Engineer: The target is a DUF87 domain-containing protein from Vibrio, and the binder is a 63-residue minibinder. Here are the two chains.

Target sequence: MSKVDTTLRCEHKYVIGASGSGKSYHVKELIKALRRVLIWDADDEYGEVPNVIKVQTPSELMALIESEQDAIIRYVPNSLTPKLVEKQFDFVSLAAFVWGNCAYVAEEIADVTTPAKAVGGWGKVLRRGRKRGVTVFPVTQRPAEADKTVFTQVAKIRAGRLDGEGDIARVANNMRVPKEMLSQLGELEYIELDRRTGQLIAGKKQRYVTLRKDWNSPLTMTFKA

Starting binder sequence: MTKSEQYKMQFPDINDETLKKLEGASDEEEEKILDAFVKELKKILKKVQKQKKKNAKKNGGKN

How does the starting design sit on the target?

Analyst: Everything here, structures and effects on binding alike, is computed by modelling the complex and judging its interface; nothing is measured. In the model, the binder's long third helix does most of the work. L41, I44 and L45 lie against a greasy patch on target helices, made of P58, M62, F91, L94, A95 and V98. Charges frame that patch: binder E30 pairs with target K83, E31 and D35 with K87, and K42 with D90. At the other end, Y7 and Q10 of helix 1 reach target L84, while the loop residues F11 and D13 meet P58 and S59.

Engineer: The first step is V38->F + Q49->F, both on helix 3. V38 touches only the target's K87, and Q49 only V98. Does the binder bind the target better with these mutations?

Analyst: Yes, better, according to the prediction, so both are carried into the working design. F38 now reaches K87, Q88 and F91, and F49 covers F97, V98 and R132. A likely reason is that two large aromatic rings bury more surface than a valine and a polar glutamine. The step doesn't show how much each one contributes.

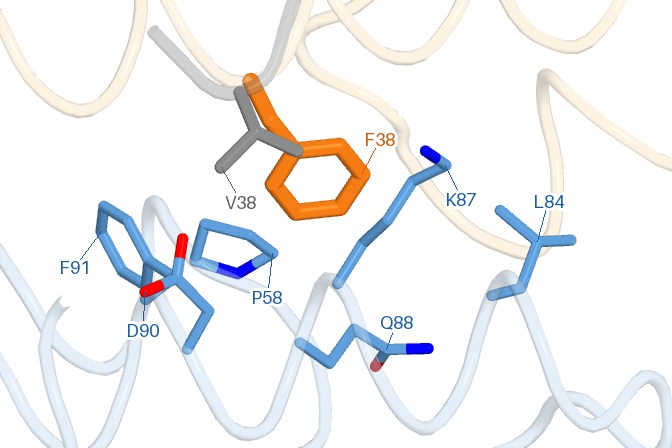
Close-up of V38->F with target residues P58, L84, K87, Q88, D90 and F91; the old side chain is gray, the new one orange and the target blue. The close-ups each come from a single predicted structure, whose polar contacts are dashed; the discussion ignores those that don't recur across predictions.

Engineer: Next comes D13->R + L41->I + I44->A + F49->Y. In the working design, D13 hydrogen-bonds to S59, L41 rests on P58 and F91, I44 on M62, and F49 on F97, V98 and R132. Does this leave binding unchanged?

Analyst: No, predicted binding goes down, and the working design stays as it was. R13 loses the hydrogen bonds to S59, and A44 hardly meets M62. I41 and Y49 keep the contacts of the residues they replace. The lost polar contacts and the smaller side chain at 44 may both matter, but the step can't separate them.

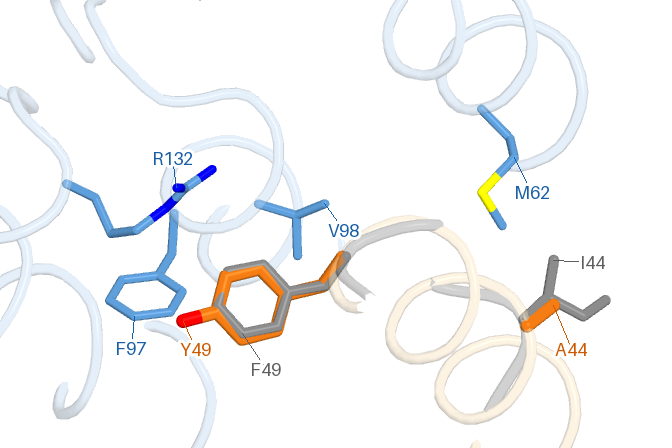
Close-up of F49->Y + I44->A with target residues M62, F97, V98 and R132.

Engineer: Now L45->T + A56->L. L45 sits mid-helix against M62, F91, L94, A95 and V98, while A56, further along, has no steady contact. Is binding lost?

Analyst: Yes, binding is predicted to decline, so neither mutation is kept. T45 holds on to M62, L94 and V98 but lets go of F91 and A95. L56 finds no steady contact either, which points to position 45. Threonine is smaller and more polar than leucine, a poor match for such a greasy patch.

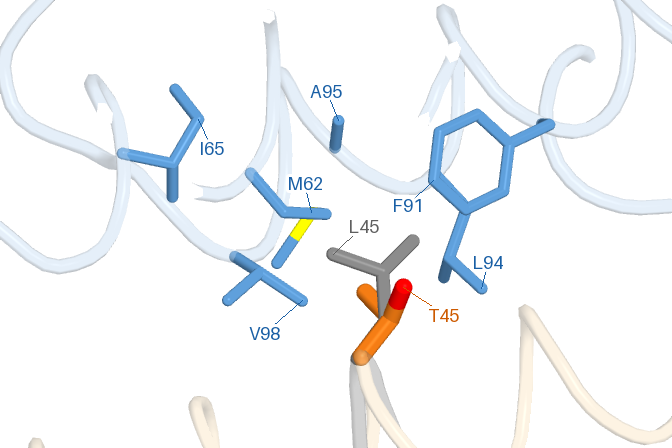
Close-up of L45->T with target residues M62, I65, F91, L94, A95 and V98.

Engineer: What about F38->H + K42->W + A56->Q? F38 covers K87, Q88 and F91; K42 has its salt bridge with D90 and also lies on L94; A56 is still idle. Does the binder bind better?

Analyst: No, it's predicted to be much worse, and the working design doesn't change. H38 keeps only K87. W42 hydrogen-bonds to D90 and spreads over L94, G120 and G121, but the salt bridge is gone. Q56 gains a hydrogen bond to R132, evidently not enough to compensate. Losing aromatic cover at 38 and a charge pair at 42 would fit the drop, though their shares are unknown.

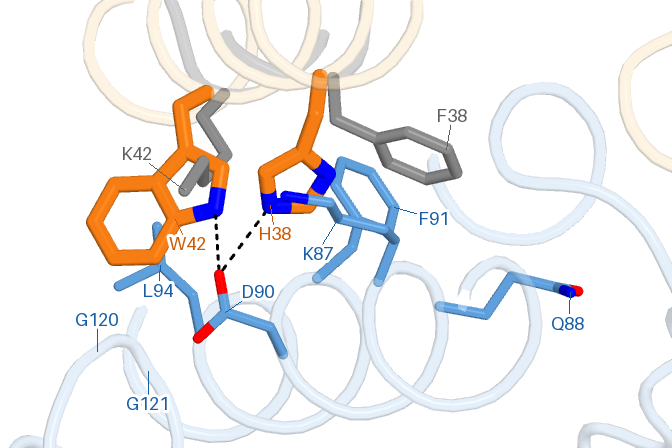
Close-up of K42->W + F38->H with target residues K87, Q88, D90, F91, L94, G120 and G121.

Engineer: The next step is E31->D + L41->N + V48->I, all on helix 3. E31 pairs with K87, L41 touches P58 and F91, and V48 touches E66 and V98. Is binding unchanged?

Analyst: No, predicted binding goes up, and all three mutations join the working design. D31 keeps the salt bridge with K87. N41 still meets P58 and F91 and adds M62, and I48 also reaches M62. Isoleucine's extra bulk at 48 is a plausible help, but the three mutations arrive together, so none can claim the gain.

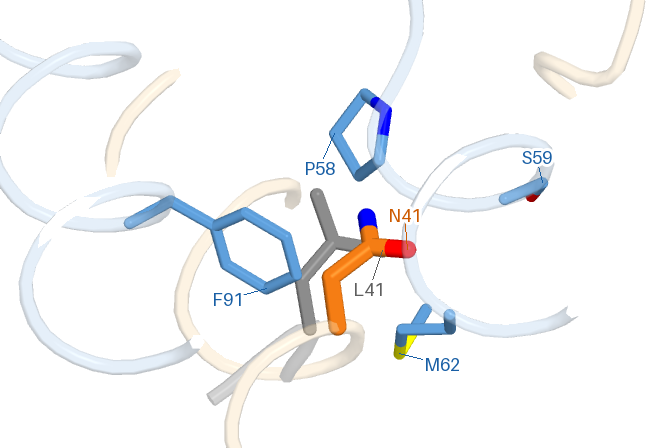
Close-up of L41->N with target residues P58, S59, M62 and F91.

Engineer: Then S4->A + I44->K. S4, on helix 1, has no steady contact, and I44 lies against M62. Is binding lost?

Analyst: No, it's preserved: the prediction comes out about level, and the working design is left alone. A4 remains without a contact, and K44 still rests on M62. Lysine's long carbon chain can probably cover a methionine much as isoleucine does.

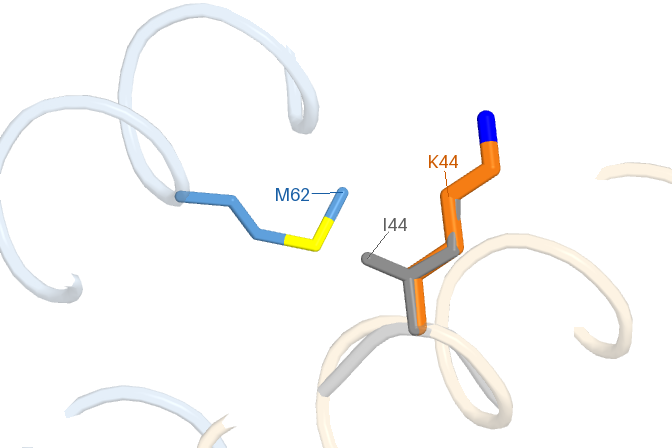
Close-up of I44->K with target residue M62.

Engineer: Q10->Y + L45->I + I48->V + K52->Q is next. Q10 meets S79 on a target loop, partly through a hydrogen bond. L45 holds the greasy patch, and I48 touches M62, E66 and V98. K52 hydrogen-bonds to the backbone of I65 and S67 and lies on W99. Is this a better binder?

Analyst: No, far worse by prediction, and nothing carries over. Y10 actually gains contacts, with N78, S79 and L84, and I45 matches leucine's full set. V48, however, keeps only E66, and Q52 swaps its partners for R132 and the backbone of V98. The smaller side chain at 48 may be part of the cost, but the contacts don't fully explain so large a fall.

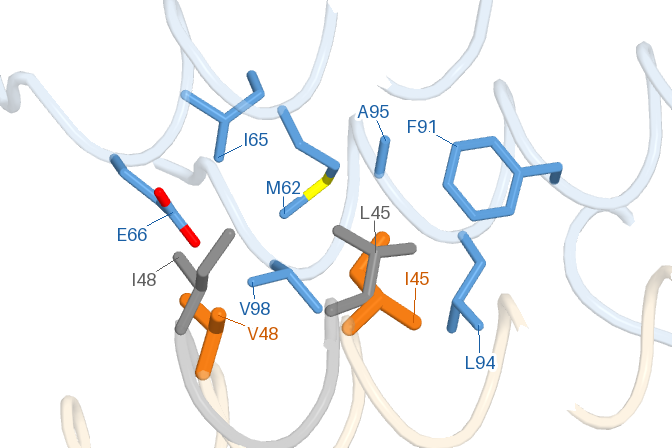
Close-up of L45->I + I48->V with target residues M62, I65, E66, F91, L94, A95 and V98.

Engineer: Now F11->A + P12->N + L45->V + F49->L. F11, in the loop after helix 1, covers P58, L84 and Q88, and its neighbor P12 only grazes T57. L45 and F49 have their usual contacts. Does binding stay unchanged?

Analyst: No, it's predicted to drop sharply, and the working design stands. A11 has no steady contact left, and N12 grazes T57 as before. V45 loses M62 and A95, and L49 loses R132. Three greasy side chains shrink at once, so less buried surface is the likely theme, with no way to rank them.

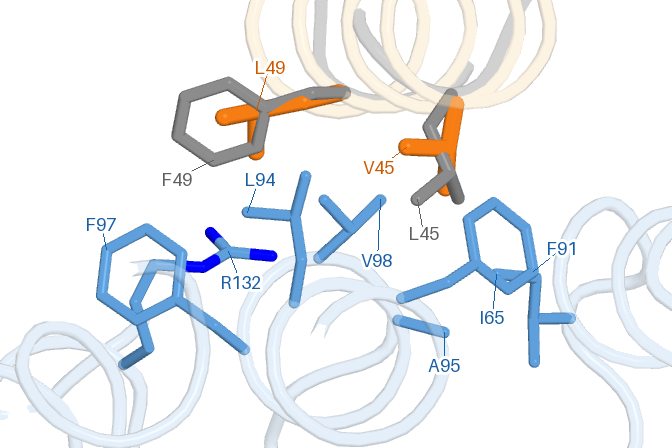
Close-up of L45->V + F49->L with target residues I65, F91, L94, A95, F97, V98 and R132.

Engineer: Next, K42->L + F49->M. K42 pairs with D90 and lies on F91 and L94, while F49 covers F97, V98 and R132. Is binding lost?

Analyst: Yes, a steep decline is predicted, and both mutations are dropped. L42 keeps F91 and L94 but can't answer D90's negative charge, and M49 no longer touches R132. The lost salt bridge and the lost aromatic ring are both reasonable suspects.

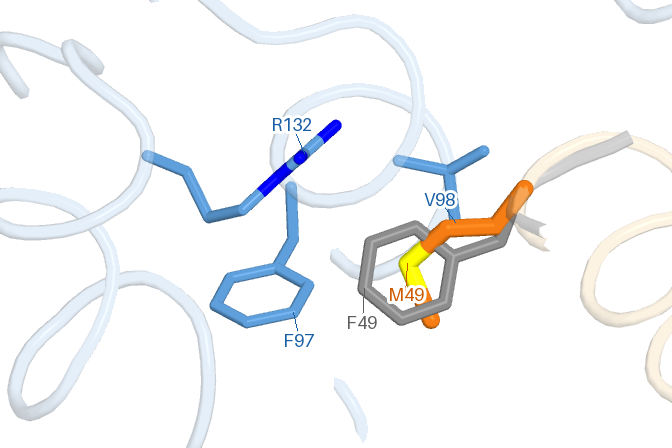
Close-up of F49->M with target residues F97, V98 and R132.

Engineer: This step is F38->W + N41->Q + L45->Y + I48->E. F38 now covers P58, L84, K87, Q88 and F91, and N41 meets P58, M62 and F91. L45 and I48 are in the greasy stretch around M62 and V98. Does the binder bind better?

Analyst: No, the prediction is far worse, and the working design holds. The modelling doesn't settle on one reliable way for this version to dock, so there are no new contacts to read. One suspect is E48, which puts a negative charge among greasy residues and near the target's own E66. The other three mutations can't be cleared.

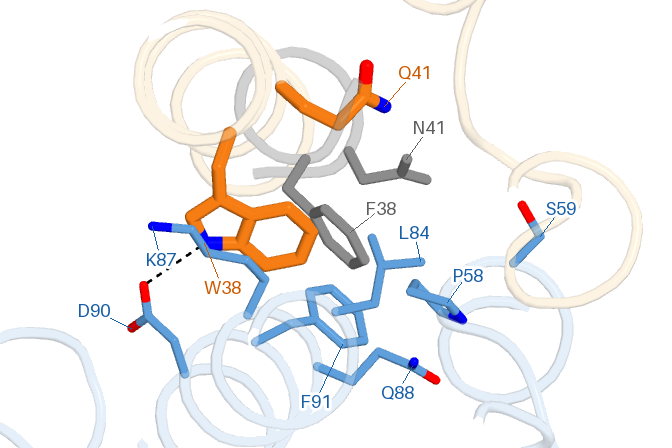
Close-up of F38->W + N41->Q with target residues P58, S59, L84, K87, Q88, D90 and F91.

Engineer: Now L34->F + N41->V. L34 touches K87, and N41 touches P58, M62 and F91. Is binding unchanged?

Analyst: Yes, about unchanged in the prediction, so the working design stays. F34 adds L84 to K87, and V41 keeps all three of asparagine's contacts. Elsewhere, K52 loses its contacts with S67 and W99, which may offset any gain. Position 41 appears to accept either a polar or a greasy side chain of modest size.

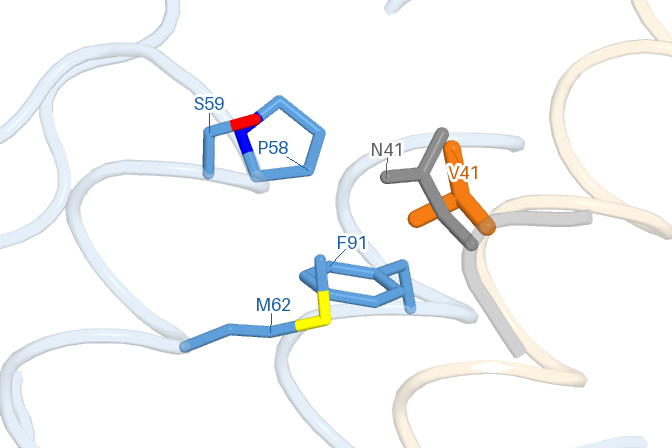
Close-up of N41->V with target residues P58, S59, M62 and F91.

Engineer: Then K42->E + I44->V + K52->M. K42 has its salt bridge with D90, I44 rests on M62, and K52 bonds to the backbone of I65 and S67 and lies on W99. Is binding lost?

Analyst: No, it's preserved, at about the same predicted level, and the working design isn't replaced. E42 still lies on L94 but now sits near D90 with the same charge. V44 keeps M62, and M52 trades its hydrogen bonds for contact with E68, V98 and W99. The repulsion at 42 should hurt, so the contacts don't clearly explain the level result; M52's greasy contacts may compensate.

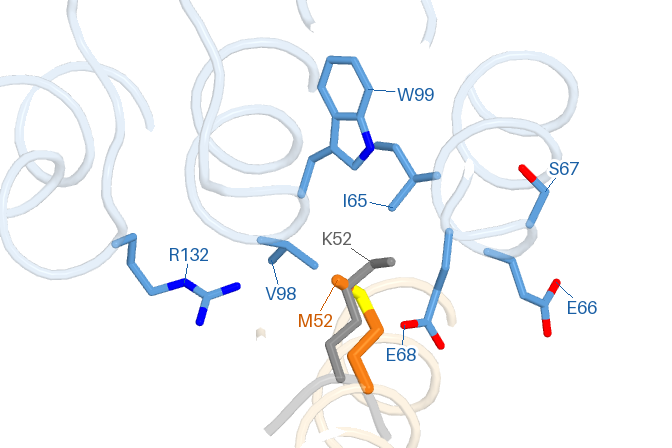
Close-up of K52->M with target residues I65, E66, S67, E68, V98, W99 and R132.

Engineer: F11->N + K42->Y + I48->L + N55->K follows. F11 covers P58, L84 and Q88; K42 pairs with D90; I48 touches M62, E66 and V98; and N55, late in helix 3, hydrogen-bonds to E68. Is it better?

Analyst: No, it's predicted to be far worse, and all four are discarded. N11 only skims its old partners. Y42 hydrogen-bonds to D90 without a salt bridge, L48 exchanges M62 for I65, and K55 scarcely meets E68. Replacing a greasy ring with a small polar group at 11 probably costs something, but the blame is shared among four mutations.

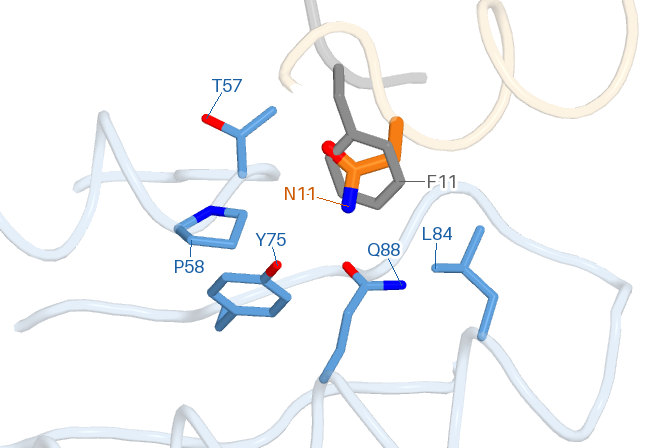
Close-up of F11->N with target residues T57, P58, Y75, L84 and Q88.

Engineer: Next is Q10->M + I44->K + G61->L + N63->F. Q10 bonds to S79, and I44 rests on M62. G61 and N63, in the tail, have no steady contact. Does binding stay unchanged?

Analyst: No, it's predicted to go up, and all four mutations enter the working design. M10 reaches N78, S79 and L84. K44 keeps M62, L61 comes only lightly near S2, and F63 lies on R132, with its backbone also hydrogen-bonding to that residue. New contacts at 10 and 63 are the likeliest source of the gain, but they aren't tested apart.

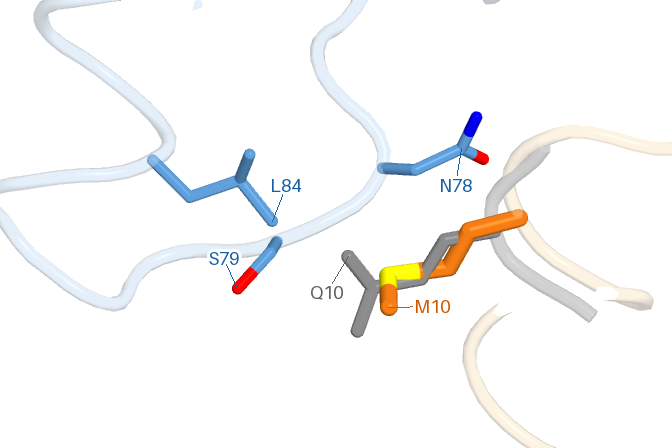
Close-up of Q10->M with target residues N78, S79 and L84.

Engineer: Now N41->F + F49->L. N41 meets P58, M62 and F91, and F49 covers F97, V98 and R132. Is binding lost?

Analyst: Yes, the prediction declines, and the working design remains. F41 touches the same three residues as asparagine, so its larger ring adds no new partner. L49 gives up F97, and M10 shifts from N78 and S79 toward P58 and Q88. The weaker cover at 49 is a fair suspect, though F41 could be disturbing the fit as well.

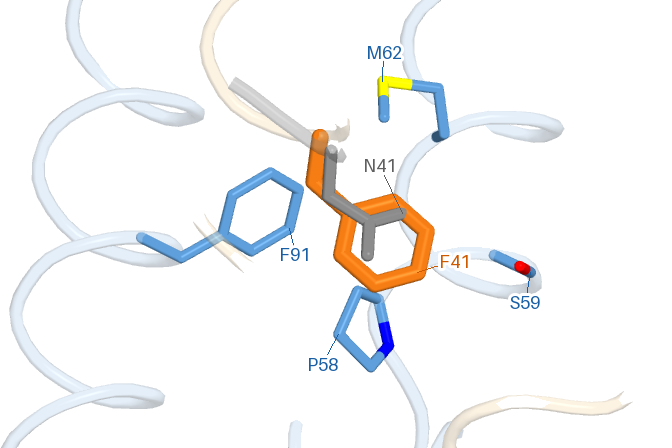
Close-up of N41->F with target residues P58, S59, M62 and F91.

Engineer: What of K42->D + L61->K + F63->P? K42 pairs with D90 and lies on L94, L61 comes lightly near S2, and F63 holds R132. Does the binder bind better?

Analyst: No, worse by prediction, so the working design is kept. D42 still touches L94 but sets a negative charge near D90, while K61 and P63 have no steady contacts. Like charges at 42 and the lost hold on R132 both fit the decline.

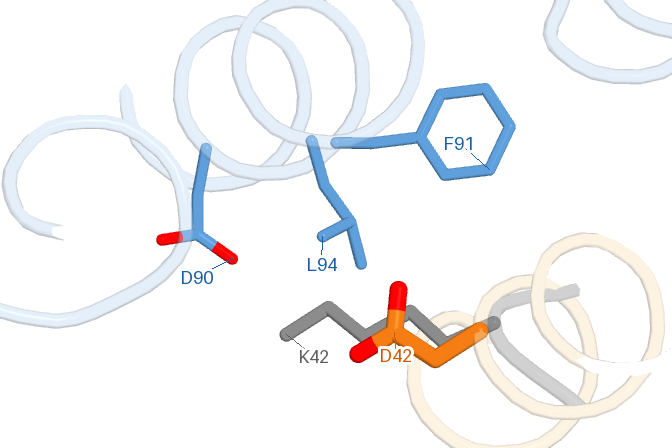
Close-up of K42->D with target residues D90, F91 and L94.

Engineer: Which design stands as the overall best, and what does this target want from a binder?

Analyst: The best is the version set by Q10->M + I44->K + G61->L + N63->F, on top of the earlier gains. It is predicted to be far better than the start.

Final binder sequence: MTKSEQYKMMFPDINDETLKKLEGASDEEEDKILDAFFKENKKKLKKIFKQKKKNAKKNGLKF

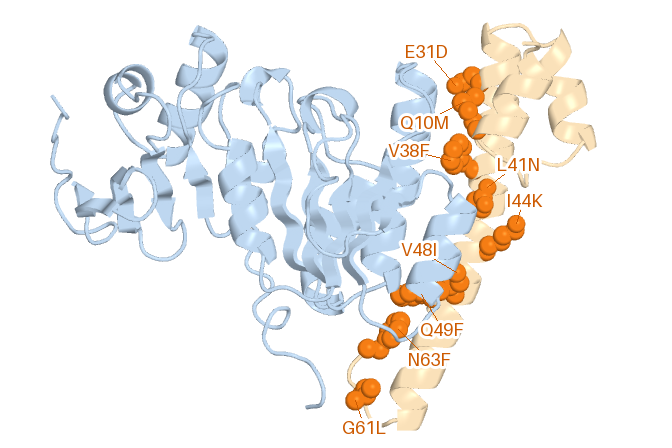
The whole final complex, target pale blue and binder pale orange, with the side chains that differ from the start shown as orange spheres.

Analyst: The predictions favor a greasy core on helix 3. Leucine at 45 has the clearest support: threonine there costs binding beside a mutation that touches nothing, and the steps with isoleucine, valine or tyrosine also fall. Phenylalanine looks best at 38 and 49, and isoleucine at 48, since every step that replaces them does worse, though always with other mutations present. In the loop, F11 deserves the same caution: both steps that remove its ring drop sharply.

Around that core, charge should complement the target. Acids at 31 and 35 face K87, and a lysine at 42 faces D90. Tryptophan, leucine, tyrosine and aspartate at 42 all appear in losing steps, yet the glutamate step comes out level, so that preference is not absolute. D13's bond to S59 also looks worth keeping.

Some positions are more forgiving. Position 44 takes isoleucine, valine or lysine, provided M62 stays covered, and 41 takes asparagine or valine. Methionine at 10 and phenylalanine at 63 look useful but come as a package.

What to avoid, then, is shrinking the greasy side chains, placing an acid among them, or giving up charge pairs without something in return.